# Substitutions in a nanobody against a *Herbaspirillum* tail fiber assembly protein

The nanobody covers a helical face of a *Herbaspirillum* tail fiber assembly protein, together with the loop leading into the helix and another near the end of the chain. No affinity has been measured: all structures and binding outcomes here are computed predictions.

Target sequence: MQTFAIIEKDMVVNIVLSDDTEQLARGLAQGQRAEGLPTDSSVAIGDRYAKGKFISCDRSPAPLALDMEQVLARNKVTYTGLMTIAGMAIEPLKDAAELGQATAEELSALAAWRQYRIDLSRVNLSADPVEWPAEPSATP

Starting nanobody: QVQLVESGGGLVQVGGSLRLSCVVSGSISRIIETGWYRQAPGKRREMVADITILGITFYAGSVKGRFTISRDNAKKTSYLQMNNVKPEDTGVYYCRLVGNHEYWGQGTQVTVSS

Predicted starting complex, target first:
Amino acid sequence: MQTFAIIEKDMVVNIVLSDDTEQLARGLAQGQRAEGLPTDSSVAIGDRYAKGKFISCDRSPAPLALDMEQVLARNKVTYTGLMTIAGMAIEPLKDAAELGQATAEELSALAAWRQYRIDLSRVNLSADPVEWPAEPSATP
Amino acid sequence: QVQLVESGGGLVQVGGSLRLSCVVSGSISRIIETGWYRQAPGKRREMVADITILGITFYAGSVKGRFTISRDNAKKTSYLQMNNVKPEDTGVYYCRLVGNHEYWGQGTQVTVSS
């Protein structure tokens, strides 16, 4: 499998995967051409192709059409899921700590999960993407 | 390093079906959200479908009932099944993955012809 840029009028109009260059060539519309890309290429649709070189377009964050009601709804569902997971991880560790039965590893995990839950409570749910805190390691 | 690669785009007739795939390569911790976005010519990129960590799905109103997002966590692959496609579905489709970081694929073109 190799990645190809599909080019029309000096513009990258598609990025495709193919392992059959003859099939790819047969699928091109009139005026299109394919150029192979390295596996780590940053070439994207909207870039220009001129004189054998790809020229990046500005892909700064602005092009999303934000439906803020939908963004907030999705983020609230995700938030609730993450808070539930954190609570389920915390409660047995908290019980062990309160009963004096927690191992050192369990105490360390409890502190990490509590910090994670605090960080979750402070995220901006109106952002896209939300900056979700990193989950603690699942095991010590 | 993490890479997202979309596949399955191409030309499809009105009323037809197409299945897009997005394969994640590299090491990633926990996938919080997986989504598909599209950008039509001259328009901004918009959300088409999203699936959250607990498996709850969200769809743009324009695709609800026609498109289905799914994922196979074992294969690190996301799918967008596009049924009964319409001309307004034409655009570049990007997969998006949110974990500890946000990741985007480079896009795959879908063109709906009459």
């Amino acid at each position: 499998m190799q990645t190809f840029a599909i080019i029309e009028k000096d513009m990258v109009v598609n990025i495709v995967l193919s392992d059959d260059t003859e099939q790819l060539a047969r699928g091109l519309a009139q005026g299109q051409r394919a150029e192979g890309l390295p596996t780590d290429s940053s070439v994207a649709i909207g870039d220009r192709y001129a004189k054998g070189k790809f020229i990046s377009c500005d892909r700064s964050p602005a092009p999303l059409a934000l439906d803020m009601e939908q963004v907030l709804a999705r983020n609230k569902v995700t938030y609730t899921g993450l808070m539930t997971i954190a609570g389920m991880a915390i409660e047995p560790l908290k019980d062990a700590a309160e009963l004096g039965q927690a191992t050192a590893e369990e105490l360390s995990a409890l502190a990490a999960w509590r910090q994670y839950r605090i960080d979750l409570s402070r995220v901006n749910l109106s952002a896209d993407p939300v900056e979700w805190p990193a989950e603690p390691s699942a095991t010590p | 390093q993490v890479q997202l690669v979309e596949s399955g785009g191409g030309l499809v007739q009105v009323g037809g079906s197409l299945r897009l795939s997005c394969v994640v390569s590299g090491s990633i911790s926990r996938i919080i959200e997986t989504g598909w976005y599209r950008q039509a010519p001259g328009k901004r990129r918009e959300m088409v479908a999203d699936i959250t960590i607990l498996g709850i799905t969200f769809y743009a109103g324009s695709v609800k009932g026609r498109f289905t997002i799914s994922r196979d966590n074992a294969k690190k692959t996301s799918y967008l099944q596009m049924n009964n496609v319409k001309p307004e579905d034409t655009g570049v489709y990007y997969c998006r993955l949110v974990g500890n970081h946000e990741y985007w694929g480079q896009g795959t073109q879908v063109t709906v012809s009459s």

Numbering is sequential along each chain, without an antibody scheme. Initially, the binder's CDR2 lies along the target helix, around Val77, Gly81 and Leu82, while its framework meets the target loop at Leu64. Salt bridges join binder Arg30, Glu33 and Arg96 to target Glu135, Arg74 and Asp128, respectively. Each trial modifies the best design so far and is compared with it.

## 1. Positions 53 and 99

I53V + G99T ranks better and is carried forward. In CDR2, Ile53 touches target Leu82 and Ile85, whereas the shorter Val53 meets Gly81 and Leu82. In CDR3, Thr99 grazes target Trp132, where glycine makes no steady contact. Valine may fit the helix more closely, but either substitution could be responsible.

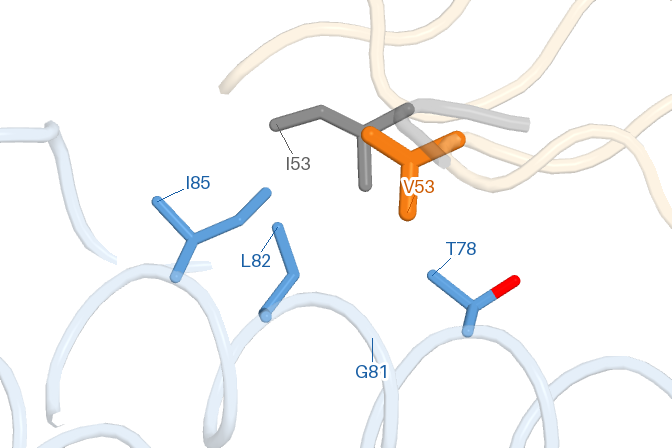
I53V beside target Gly81, Leu82 and Ile85, with the old side chain gray, the new one orange and target residues blue. Dashes in these pictures mark polar contacts in a single prediction; some don't hold up in repeat predictions, and the text doesn't count them.

## 2. Positions 58 and 96

F58R + R96I ranks far worse, yielding no reliable pose. CDR2's Phe58 normally covers target Ala73, Arg74 and Val77, so an arginine here could be repelled by Arg74. In CDR3, isoleucine cannot reproduce Arg96's salt bridge to target Asp128.

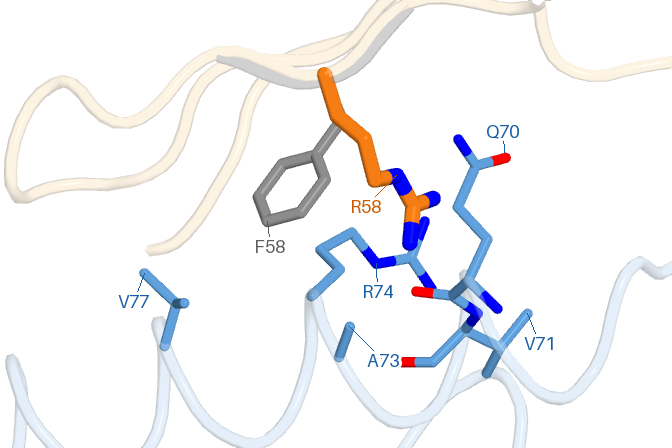
F58R laid onto the earlier pose, near target Ala73, Arg74 and Val77.

## 3. Positions 30, 99 and 100

R30K + T99I + N100Q is predicted to weaken binding greatly. CDR1's Lys30 keeps the salt bridge to target Glu135 but loses arginine's packing against that residue and Ile85. Ile99 leaves target Trp132, while Gln100, like asparagine, touches target Ala134. Charge alone may be insufficient at position 30.

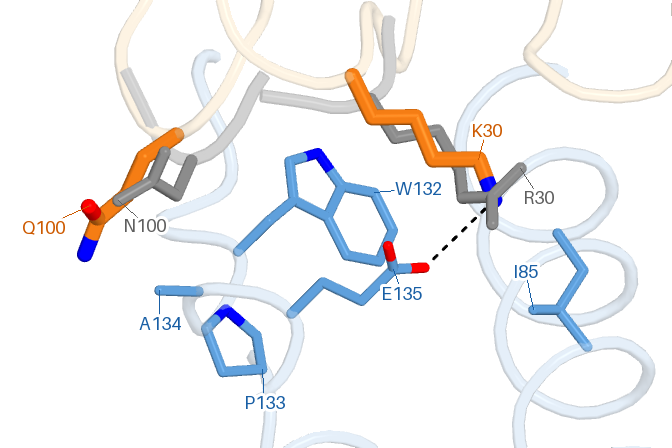
R30K and N100Q with target Ile85, Ala134 and Glu135.

## 4. Positions 53 and 98

V53L + V98P ranks far worse, and the binder cannot be placed with confidence. Leucine may crowd target Gly81 and Leu82, where Val53 sits. Proline replaces a CDR3 valine that only brushes target Trp132, and could distort the loop.

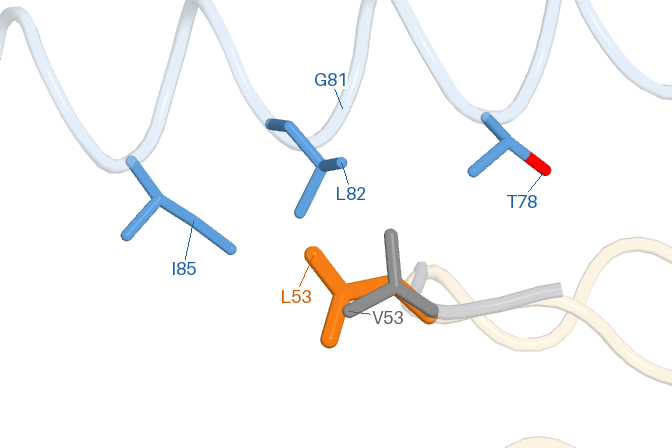
V53L laid onto the earlier pose, beside target Gly81 and Leu82.

## 5. Positions 54 and 98

L54K + V98I is predicted to be very harmful, leaving the binding mode uncertain. CDR2's Leu54 lies over target Gly81, which offers a lysine no compensating charge. Val98's marginal contact with target Trp132 says little about the effect of isoleucine.

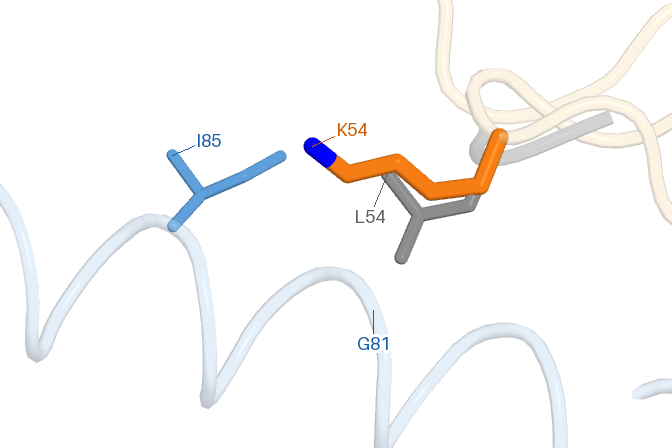
L54K laid onto the earlier pose, near target Gly81 and Ile85.

## 6. Positions 30, 52 and 58

With R30Y + T52N + F58D, predicted binding is sharply reduced, and no dependable pose emerges. Tyrosine cannot replace Arg30's salt bridge to target Glu135. Asparagine and aspartate also bring more polar groups to CDR2, where Thr52 and Phe58 rest against the hydrophobic target Val77.

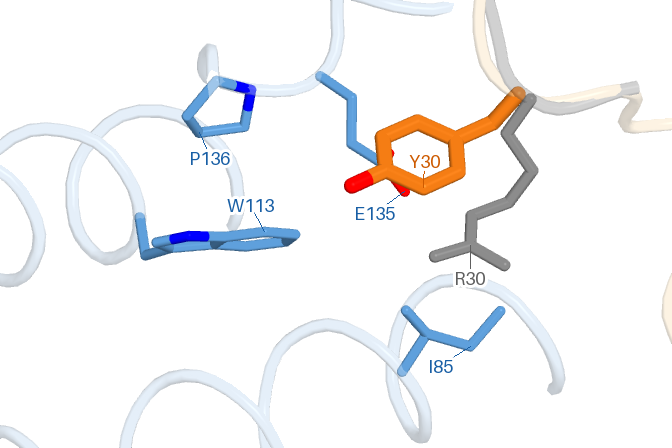
R30Y laid onto the earlier pose, near target Ile85 and Glu135.

## 7. Positions 53 and 58

V53D + F58V ranks far worse, with the complex left undefined. Asp53 would press a charge against target Gly81 and Leu82. Val58 remains hydrophobic, but is probably too small to span target Ala73, Arg74 and Val77.

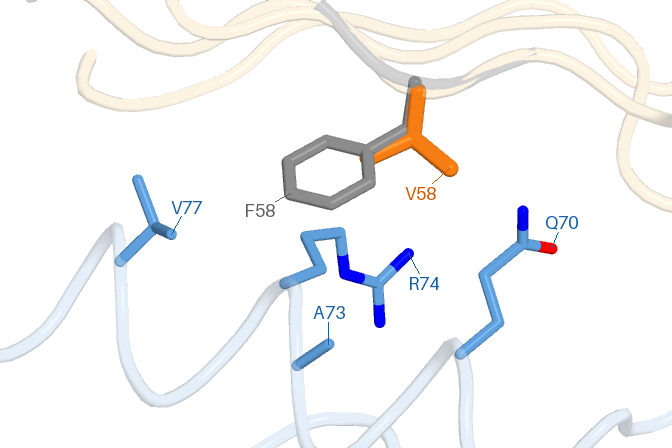
F58V laid onto the earlier pose, near target Ala73, Arg74 and Val77.

## 8. Positions 32, 33 and 58

I32E + E33K + F58L is predicted to destabilize the complex severely, and gives no trustworthy pose. In CDR1, Ile32's nonpolar contact with target Leu82 and Trp132 suits glutamate poorly. Lysine reverses the charge of Glu33, which pairs with target Arg74 and hydrogen-bonds to Thr78. Leu58 also lacks phenylalanine's broad ring.

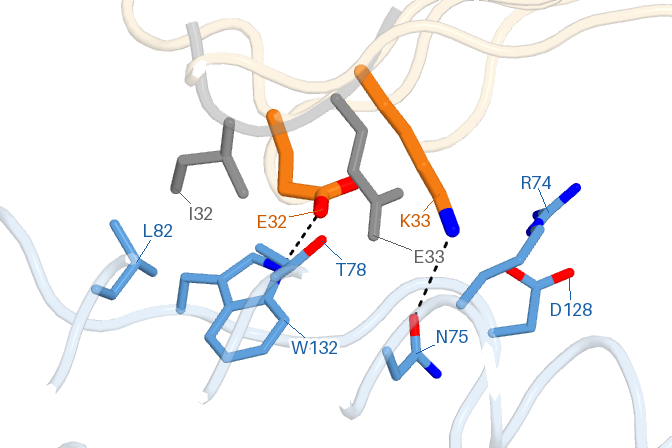
E33K and I32E with target Arg74, Thr78, Leu82 and Trp132.

## 9. Positions 30, 50 and 102

R30N + D50W + E102F ranks far worse, and the binder's position is unresolved. Arg30 and CDR2's Asp50 lose the charges that pair with target Glu135 and Arg74, and tryptophan may crowd the latter. Any effect of replacing CDR3's Glu102, beside target Pro129, cannot be separated.

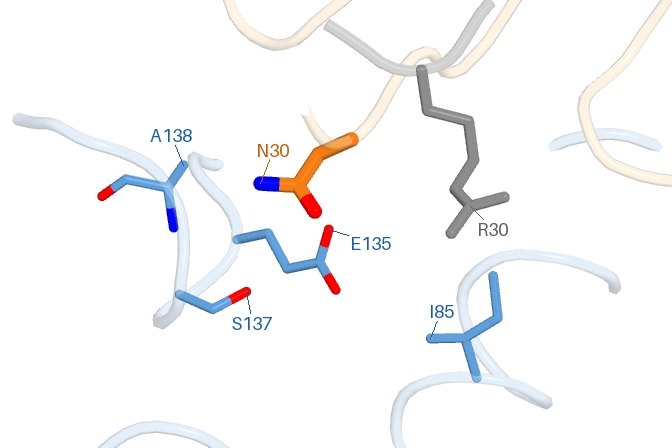
R30N near target Ile85 and Glu135.

## 10. Positions 54, 99 and 100

L54M + T99K + N100F is predicted to weaken binding. Met54 keeps target Gly81 and adds Ile85, and Lys99 still skims Trp132. Phe100, however, trades target Ala134 for glancing contacts with Val130, Glu131 and Trp132. The pose shifts, and binder Arg45 loses its backbone hydrogen bond to target Pro63, suggesting that the added bulk displaces the nanobody.

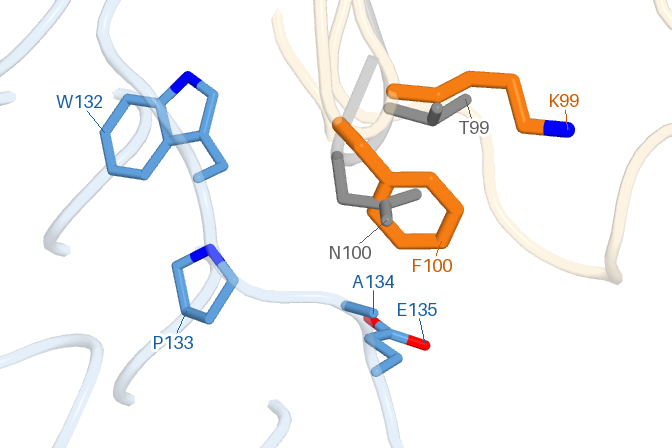
N100F and T99K near target Trp132 and Ala134, with the old binder laid onto the new pose.

## 11. Positions 28, 52 and 100

I28V + T52V + N100S is predicted to strengthen binding and becomes the best design so far. Position 28, in CDR1, makes no steady contact before or after, and Ser100 retains target Ala134. Exchanging a hydroxyl for a methyl moves residue 52's contact from target Val77 to Arg74, whose aliphatic stem may suit valine. Binder Val98 gains target Pro129, although Glu33 loses its hydrogen bond to target Thr78. No substitution can be credited individually.

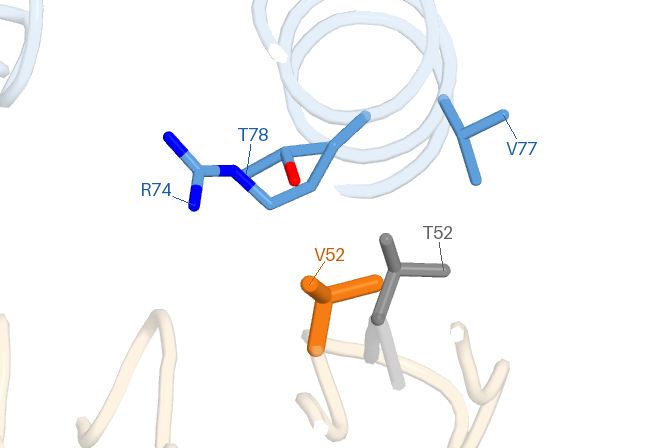
T52V beside target Arg74, Val77 and Thr78.

## 12. Positions 56 and 99

I56R + T99A leaves predicted binding essentially unchanged and is not retained. CDR2's Arg56 touches target Val77 as isoleucine does, perhaps with its charge in solvent. Ala99 gives up the faint contact with target Trp132, and Ser100 leaves target Ala134, so these contacts appear dispensable here.

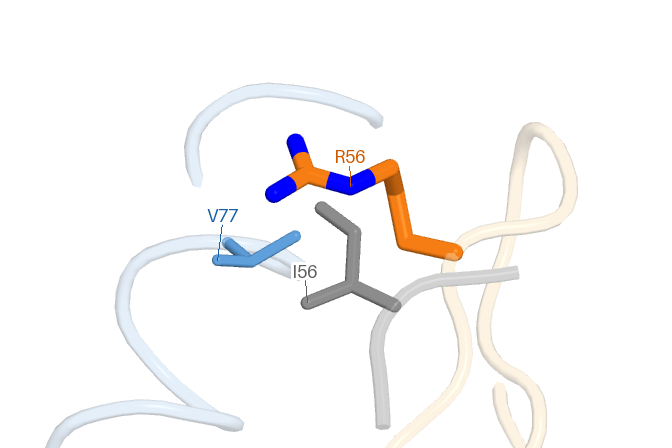
I56R beside target Val77.

## 13. Positions 50, 53 and 59

D50G + V53I + Y59V ranks worse. Gly50 forfeits the salt bridge to target Arg74, and CDR2's Val59 loses tyrosine's light contact with target Gln70. Ile53 meets the same helix residues as valine, but the pose shifts. The missing salt bridge is a plausible cause.

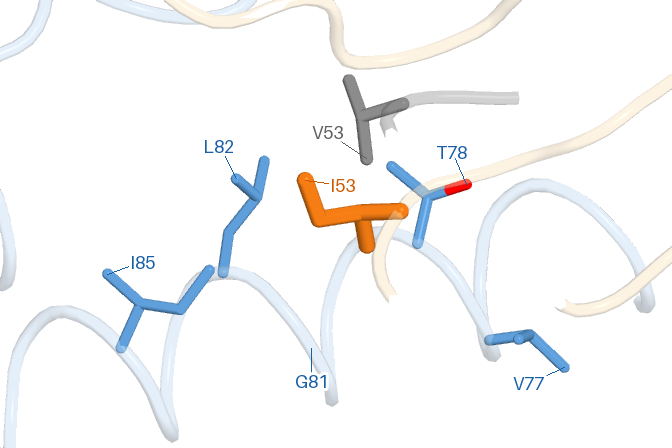
V53I with target Thr78, Gly81, Leu82 and Ile85.

## 14. Positions 33, 52 and 58

E33Y + V52Y + F58D is predicted to be very harmful. Tyr33 offers target Arg74 a hydrogen bond in place of a salt bridge. Tyr52 reaches both Arg74 and Val77, but Asp58 loses phenylalanine's contact with them. The binder shifts, breaking Arg45's backbone hydrogen bond to target Ala65. The new rings apparently cannot compensate for these losses.

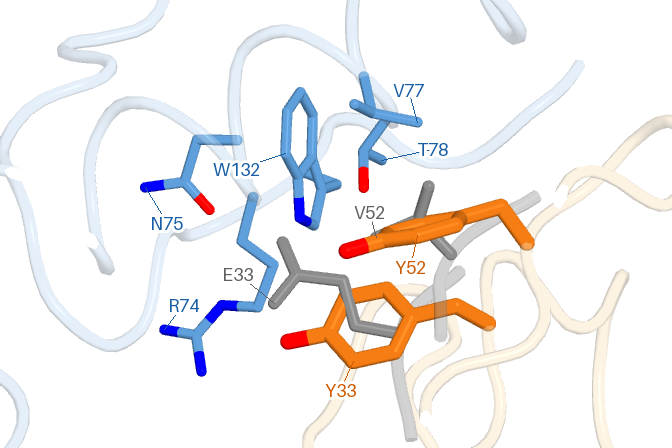
E33Y and V52Y with target Arg74, Val77 and Thr78.

## 15. Positions 56, 101 and 102

I56A + H101D + E102L is predicted to stabilize the complex and is adopted. Ala56 keeps only a slight contact with target Val77, and CDR3's position 101 still has no steady partner. Leu102 touches target Pro129 as glutamate does, but may better match its nonpolar ring and avoid repulsion from neighboring Asp128. Binder Met47 and Tyr59 also re-engage target Gln70. The individual contributions remain unknown.

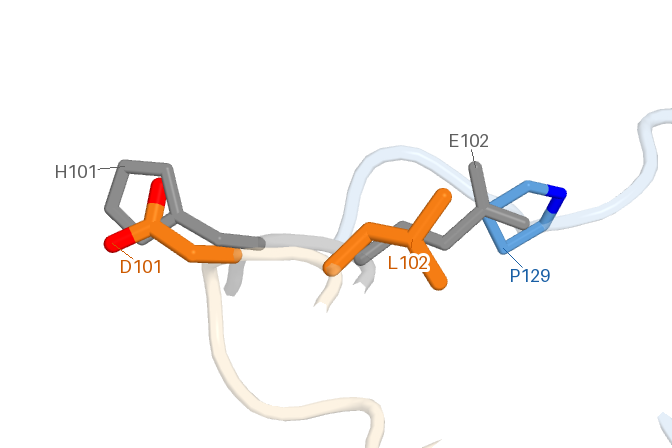
E102L and H101D near target Pro129.

## 16. Positions 53 and 54

V53I + L54F ranks worse and is discarded. Residue 53 exchanges target Gly81 and Leu82 for Thr78 and Ile85, while Phe54 keeps leucine's contacts with Gly81 and Ile85. The larger pair may sit less well against the helix.

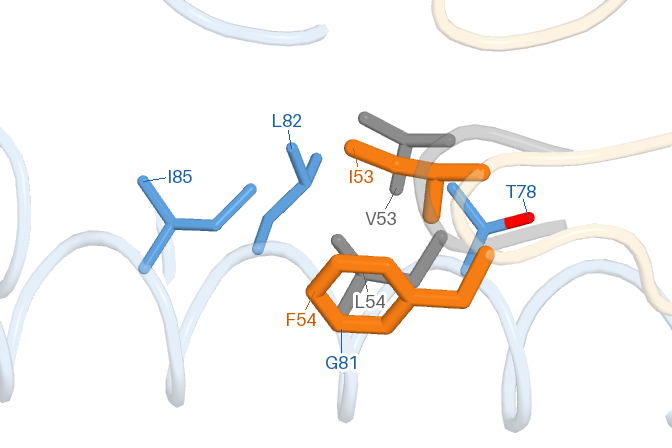
V53I and L54F with target Thr78, Gly81, Leu82 and Ile85.

## What the target favors

The best design overall comes from trial 15 and ranks far better than the start, with a confidently predicted interface. It carries I28V + T52V + I53V + I56A + G99T + N100S + H101D + E102L.

Final nanobody: QVQLVESGGGLVQVGGSLRLSCVVSGSVSRIIETGWYRQAPGKRREMVADIVVLGATFYAGSVKGRFTISRDNAKKTSYLQMNNVKPEDTGVYYCRLVTSDLYWGQGTQVTVSS

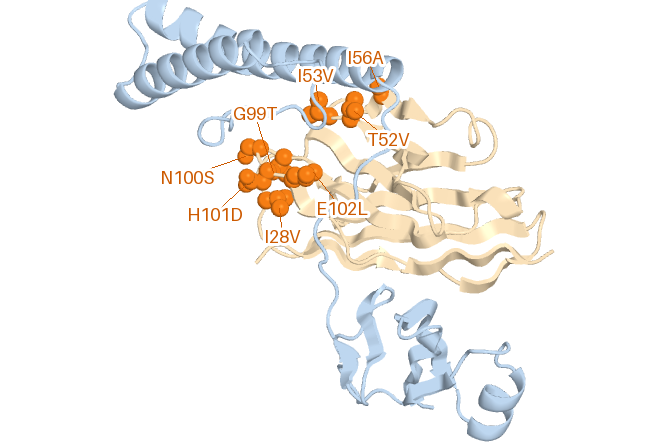
The final complex, with the target pale blue, the binder pale orange and side chains that differ from the start as orange spheres.

Because substitutions always come in groups, preferences at single positions are inferences. The predictions favor acidic binder residues at 33 and 50 around target Arg74, and arginines at 30 and 96 opposite target Glu135 and Asp128. Along the helix they favor hydrophobic Ile32, Val52, Val53 and Leu54, and the ring of Phe58 over target Arg74 and Val77; every variant lacking that ring ranks far worse. The framework, left unchanged, holds the target's Leu64 loop through packing and Arg45's backbone hydrogen bonds.

In CDR3, the predictions favor a small residue at 100 and a nonpolar one at 102, against target Pro129. Position 56 accepts both long and short side chains. The changes to avoid are breaking the salt bridges, replacing Phe58, and adding charge or bulk at 53 and 54, over target Gly81.